Target, a PadR family transcriptional regulator from Thermosulfidibacter takaii: MYSKRIYIKDRKMSGILNQSYLMTLWILGQLLERPLHGYEILQKVRREPMWANLNPGGLYRILRDMERKGLVISQWSLGGGPPKRVYMVTDFGGRWFVQQRDVLKEHIQFLNGLLKSMEGGE

Starting binder, a nanobody (VHH) of 120 residues: QVQLQESGGGLVQPGGSLRLSCAASGSTSSRNFMGWYRQTPGNQRELVATILLFGVLKYADSLKGRFTISRENAENTVYLQMNSLKPEDTAIYYCKYLQHFSDGSTADYWGQGTQVTVSS

Modelled complex:
């Protein structure tokens, strides 16, 4: 019987490195540059190979969750043409994003160490 | 309206250094993006370095840490310190200012550009 406990311990690590967390950080990084419509965010996210097949429903669930957590806010566009929902980073979302940099650095260091042990004792 | 004043370009030998500056004035705000792009003939402007909202720095991957962007405290002035300059860094360097508004709209402003020439 192969060990099931390896996957349980990896589940704790994957809680920080899960796709929803990583995508939340990615989206916040884009919004630090400029506000974006939801369709623009989808296009940008799909350019990343790991998210190339993301469906719109999956993205909008994440955006709704980000708004519920106070990381972003959204407004309907007041310009001409069909209404479009524009997303913006909040002050809280920006501060939270910056704080995650140290969290990611710790995990990168761990993963680098793991990779080196897999290469035979570096 | 926002006005951008660039300075610091010029001619330099390979391995030399230059410091570009860009000052934004007029109806500026604290929610802004400021930084530097560059353009060679026949090509689109490419990112060099920017300071995004909340002080997040972004650099072009190809610059390998030779360039440093910084901001003067409490002012809308950014600097680009360019070290170990190479002939391929020859370009027109443009300052960009992008202002975020509370309704989700933005206003983009570009400087007129300053020439940097690295002679081989």
């Amino acid at each position: 019987m192969y060990s099931k406990r390896i996957y349980i311990k990896d589940r704790k690590m994957s809680g920080i490195l899960n796709q929803s967390y990583l995508m939340t950080l990615w989206i916040l990084g884009q919004l630090l540059e400029r506000p974006l419509h939801g369709y623009e965010i989808l296009q940008k996210v799909r350019r990343e190979p790991m998210w190339a097949n993301l469906n719109p429903g999956g993205l909008y669930r994440i955006l709704r969750d980000m708004e519920r957590k106070g990381l972003v806010i959204s407004q309907w566009s007041l310009g001409g043409g069909p209404p479009k929902r524009v997303y913006m980073v909040t002050d809280f979302g920006g501060r939270w994003f910056v704080q995650q940099r140290d969290v990611l650095k710790e995990h990168i260091q761990f993963l680098n160490g793991l990779l080196k042990s897999m290469e035979g004792g570096e | 309206q926002v006005q951008l004043q660039e300075s610091g370009g010029g001619l330099v030998q390979p391995g030399g250094s230059l410091r570009l500056s860009c000052a934004a004035s007029g109806s500026t705000s604290s929610r802004n993006f400021m930084g530097w792009y560059r353009q060679t003939p026949g090509n689109q402007r490419e990112l060099v370095a920017t300071i995004l909202l909340f002080g997040v720095l972004k650099y072009a991957d190809s610059l390998k840490g030779r360039f440093t962007i910084s901001r003067e405290n409490a002012e809308n002035t950014v600097y680009l310190q360019m070290n170990s300059l190479k002939p391929e860094d020859t370009a027109i360097y443009y300052c960009k200012y992008l202002q975020h508004f509370s309704d989700g709209s933005t206003a983009d402003y570009w400087g007129q550009g300053t020439q940097v020439t690295v002679s081989s």

The site on the target combined helical residues (including L32, E33, D91, G94 and F97), strand residues (I73 to Q75 and V86 to V89) and loop residues (R34, P35 and T90). The nanobody initially reached it with all three complementarity-determining regions (CDRs). Numbering runs sequentially along each chain and follows no antibody scheme.

All structures and binding changes described here were computed, and none was measured. Each candidate was made from the template, the best design up to that point, and compared with it.

## Candidate 1: L53A

Predicted affinity after L53A stood far below that of the template. In CDR2, L53 had rested against target L32 and shared a backbone-to-backbone hydrogen bond with it. With alanine there, the model found no reliable binding pose. Alanine retains the backbone groups, so the likely cause was the missing leucine side chain, which may have both covered L32 and held the loop in place. The mutation was discarded.

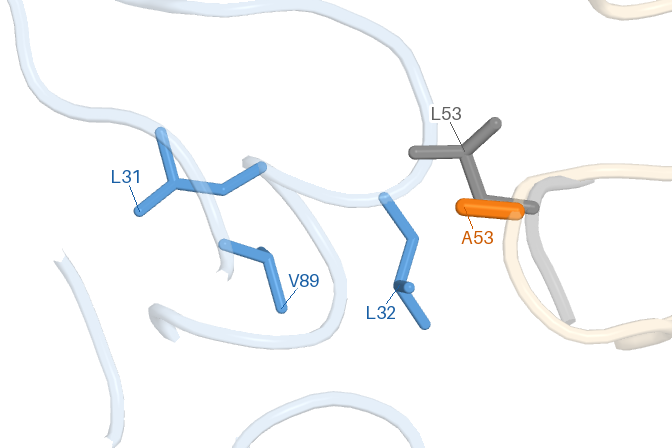
L53A is shown near target L31, L32 and V89, with the old side chain gray, the new one orange and target residues blue, as in all the close-ups. Here and below, any dashes link polar atoms that lie close in one sampled model; the text goes by what most predictions agree on, which may be fewer bonds.

## Candidate 2: G104F+T106V

The G104F+T106V substitutions in CDR3 enhanced predicted affinity for the target. G104 had only grazed target P35, V86 and M88, whereas F104 lay across the strand residues I73, S74, Q75, V86, Y87 and M88. Binder position 106 contacted P35 as either threonine or valine. The backbone hydrogen bond to target Q75 also passed from binder S102 to D103.

The aromatic ring plausibly helped by burying surface that glycine had left uncovered, although neither mutation was tested alone. Both entered the template.

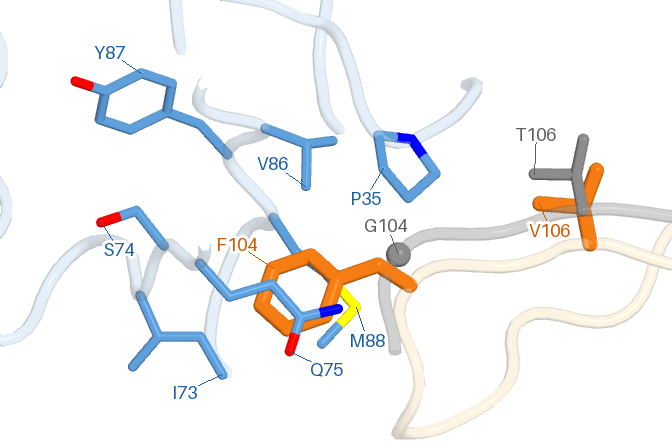
G104F+T106V is shown with target P35, I73 to Q75 and V86 to M88.

## Candidate 3: R31V+D103R

On this prediction, R31V+D103R would make binding much weaker. R31, in CDR1, had formed a salt bridge with target D91 and a hydrogen bond to the backbone of V89, while the backbone of CDR3 residue D103 bonded to target Q75. The candidate could not be placed on the target with confidence. Valine can make neither of arginine's polar interactions, and the charge reversal at 103 may have disturbed CDR3. Either could have been responsible, and both were dropped.

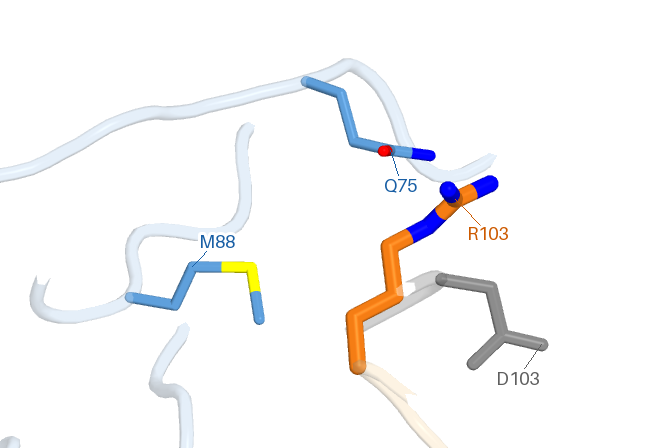
D103R is shown with target Q75 and M88.

## Candidate 4: L98R

What L98R did to modelled binding was strengthen it. At the base of CDR3, L98 had hardly reached target E33. The longer arginine donated a hydrogen bond to the E33 backbone, which apparently outweighed its closeness to the positive charge of target R34. Elsewhere, binder F104 gained contact with P35, and binder F54 regained a contact with V89 seen in the starting design. R98 was carried forward.

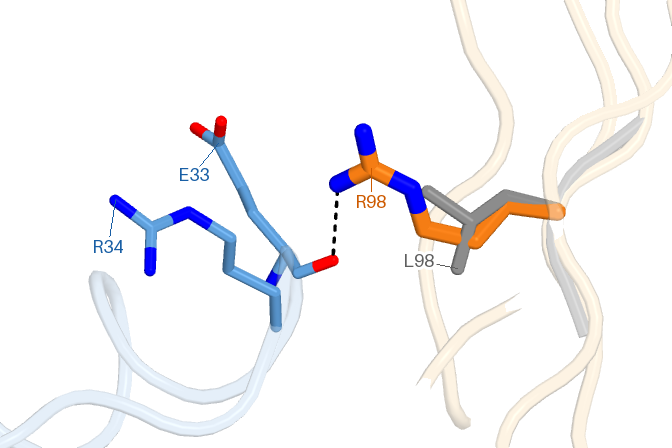
L98R is shown with target E33 and R34.

## Candidate 5: R31N+F54V

Computed affinity after R31N+F54V fell well short of the template's. Binder R31 had linked target V89 and D91, and next to it the CDR2 residue F54 had fitted against L32, V89, D91 and G94. No dependable pose remained after the change. Asparagine is shorter than arginine and uncharged, and valine is much smaller than phenylalanine, so both sets of contacts were probably compromised. Their separate effects could not be distinguished, and the template stayed as it was.

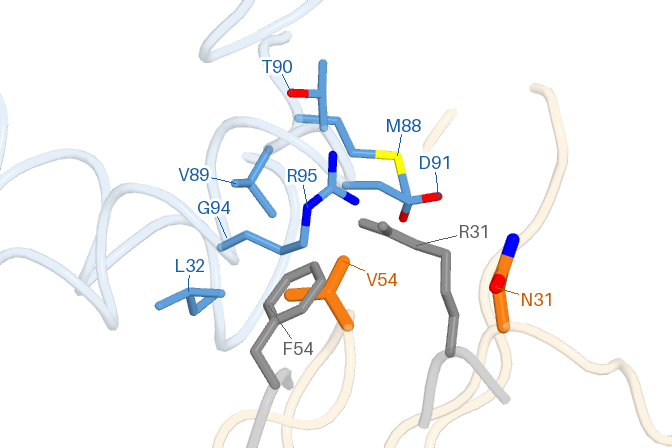
R31N+F54V is shown with target L32, M88 to D91, G94 and R95.

## Candidate 6: A107V

The A107V substitution was about neutral with respect to predicted affinity. Neither alanine nor valine at this CDR3 position made a lasting contact with the target, so the added hydrophobic bulk presumably had no target surface to bury. A107 was retained.

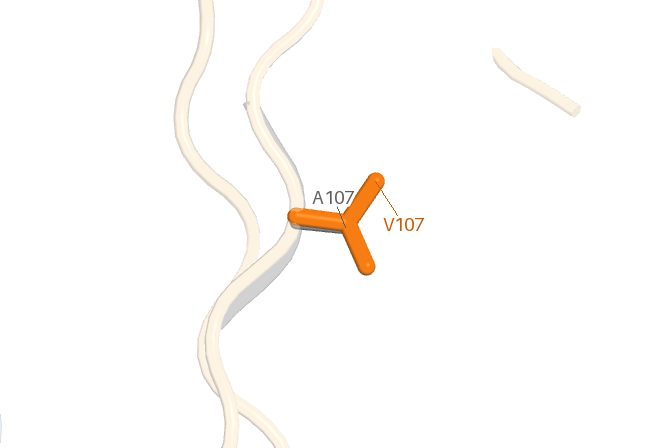
A107V is shown with no target residue close enough to be drawn.

## Candidate 7: F54L

According to the model, F54L would make binding much weaker. Leucine in this CDR2 position still touched target D91 and G94 but lost the contacts that phenylalanine had made with L32 and V89. Because the mutation came alone, it suggested that hydrophobic character was not enough here: the reach and flat face of the ring seemed necessary to span the patch. F54 stayed in the template.

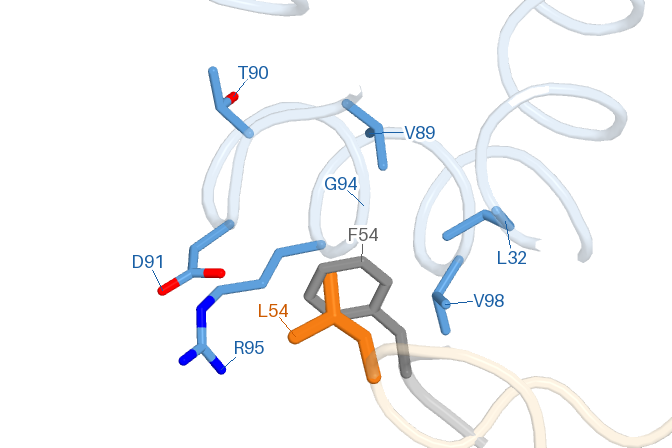
F54L is shown with target L32, V89 to D91, G94, R95 and V98.

## Candidate 8: K58R

K58R left expected binding essentially as it was. Lysine and arginine at this CDR2 position both lay against target E33 and formed a salt bridge with it. Either long, positively charged side chain appeared to serve, and the template kept its lysine.

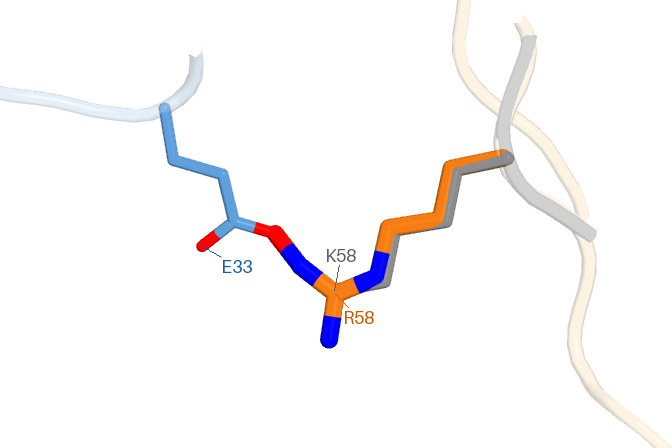
K58R is shown with target E33.

## Candidate 9: F33N

Predicted affinity after F33N stood above that of the template. In CDR1, the binder's F33 had simply leaned on target E33. Asparagine instead formed hydrogen bonds to the backbone of target L32 and E33, and a small amide probably suited these polar groups better than a nonpolar ring did. The gain came even though binder H100 lost its hydrogen bond to the E33 backbone and its contact with R34. N33 joined the template.

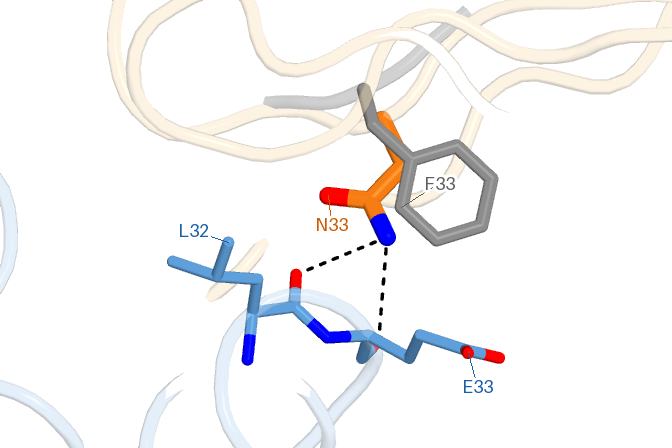
F33N is shown with target L32 and E33.

## Candidate 10: F54K

The F54K substitution reduced computed affinity for the target. Lysine formed a salt bridge with target D91 and still touched G94, but it gave up L32 and V89 and brought its charge near target R95. Meanwhile, binder R31 lost both its salt bridge with D91 and its hydrogen bond to V89. The new ion pair thus seemed merely to displace an existing one, at the cost of the ring's hydrophobic contacts. The mutation was not kept.

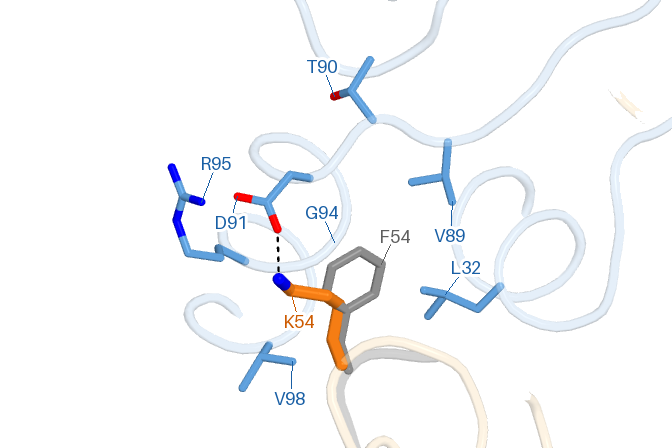
F54K is shown with target L32, V89 to D91, G94, R95 and V98.

## Candidate 11: N33R+S102F

On this prediction, N33R+S102F would weaken binding greatly. Arginine at binder position 33 exchanged the hydrogen bonds to the L32 and E33 backbone for a salt bridge with E33, a target residue already paired with binder K58. In CDR3, position 102 only brushed target M88 as either serine or phenylalanine. Lost backbone bonds and crowded positive charge offer a reasonable explanation, but an effect of F102 on its loop could not be excluded. Neither mutation was adopted.

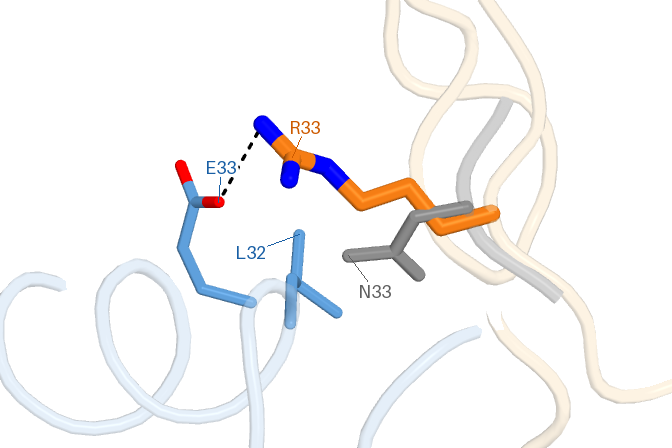
N33R is shown with target L32 and E33.

## Candidate 12: F101M+F104M

F101M+F104M did little to modelled binding in either direction. CDR3 position 101 remained at the fringe of target M88. M104 preserved the contacts of F104 with P35, I73 to Q75, V86 and M88, losing only Y87. A large, flexible hydrophobic side chain therefore seemed able to cover this surface about as well as a ring. The template kept both phenylalanines.

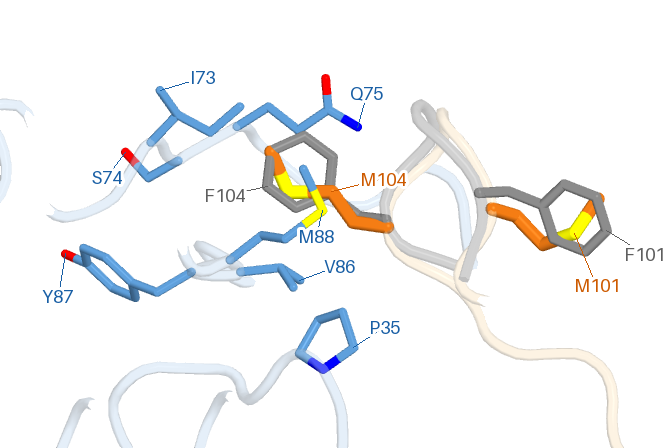
F101M+F104M is shown with target P35, I73 to Q75, V86 and M88, together with Y87.

## Candidate 13: R31Y+V56Y

Expected affinity after R31Y+V56Y lay below that of the template. Binder Y31 touched target D91 and hydrogen-bonded to it, but the salt bridge and the bond to the V89 backbone were gone. In CDR2, Y56 met target L32 and F97, just as the smaller valine had. The loss of arginine's interactions was the more visible cause, although the pairing left this unproven. Both mutations were set aside.

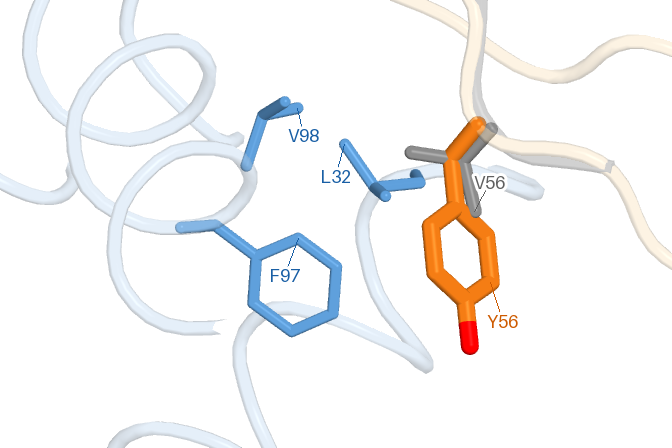
V56Y is shown with target L32, F97 and V98.

## Candidate 14: F54L

The F54L substitution, now made in the template containing N33, reduced predicted affinity. Leucine retained contact only with target G94, losing L32, V89 and D91. The penalty was clear but smaller than in candidate 7, a difference the contacts did not explain. In both backgrounds leucine covered less of the patch, and F54 was again retained.

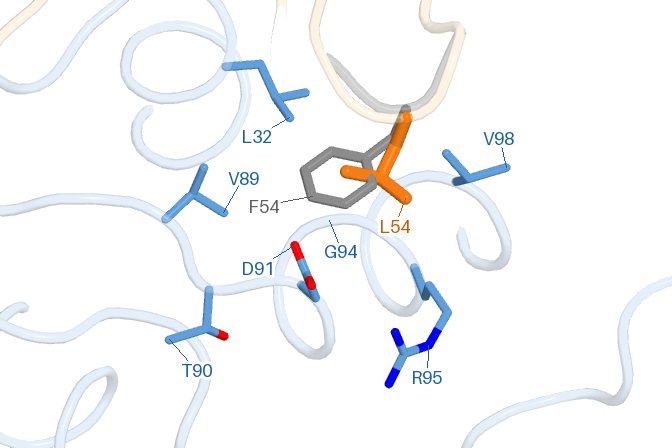
F54L is shown with target L32, V89 to D91, G94, R95 and V98.

## Candidate 15: S102G

In the model, S102G would make binding about the same. Serine and glycine at this CDR3 position each made only glancing contact with target M88, suggesting that the serine hydroxyl contributed little. The template was unchanged.

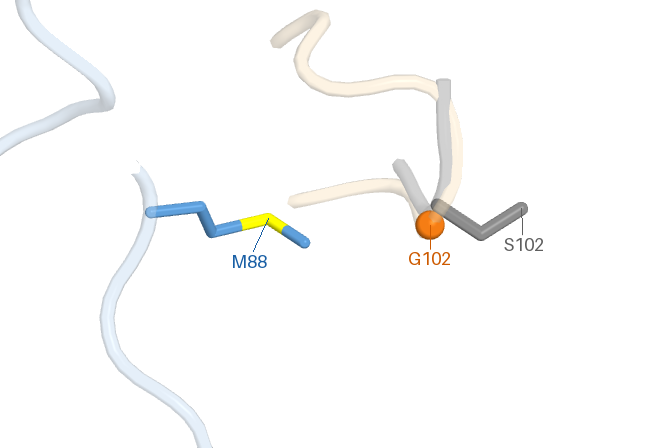
S102G is shown with target M88.

## The resulting design

The best design overall was candidate 9, which carried F33N+L98R+G104F+T106V. It had a confidently modelled interface and was predicted to bind far better than the starting nanobody.

Its sequence: QVQLQESGGGLVQPGGSLRLSCAASGSTSSRNNMGWYRQTPGNQRELVATILLFGVLKYADSLKGRFTISRENAENTVYLQMNSLKPEDTAIYYCKYRQHFSDFSVADYWGQGTQVTVSS

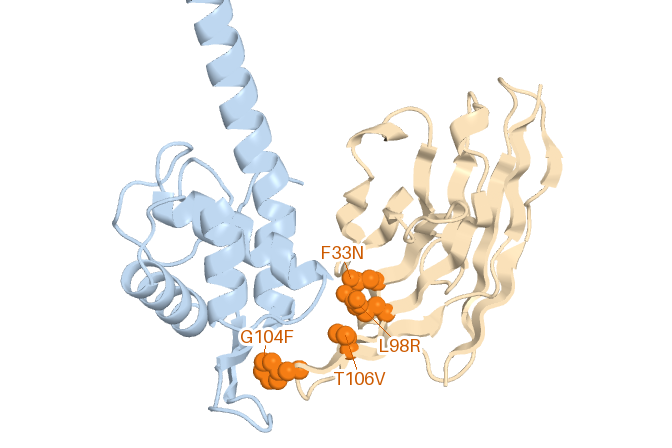
The whole final complex is shown with the target pale blue, the binder pale orange and the side chains that differ from the start as orange spheres.

## What the target wants

The predictions favored a hydrophobic CDR2 surface around target L32, formed by binder L52, L53, F54 and V56. Within it, they favored leucine over alanine at 53, and phenylalanine over leucine or lysine at 54, where the ring spanned target L32, V89, D91 and G94. On the target's strands, they favored a large hydrophobic side chain at binder position 104, with phenylalanine and methionine appearing comparable.

Among polar contacts, they favored donors to the target backbone at L32 and E33, supplied by binder N33 and R98, and either lysine or arginine at binder position 58 to pair with E33. Binder R31, which engaged target D91 and V89, appeared worth keeping, although it was only ever replaced alongside another mutation.

The changes to avoid, on these predictions, were shrinking the side chains at binder positions 53 and 54, and trading established packing or backbone hydrogen bonds for a new salt bridge to an acid that already had a partner. Binder positions 101, 102 and 107 had little or no contact with the target and yielded no predicted gain in the variants tried.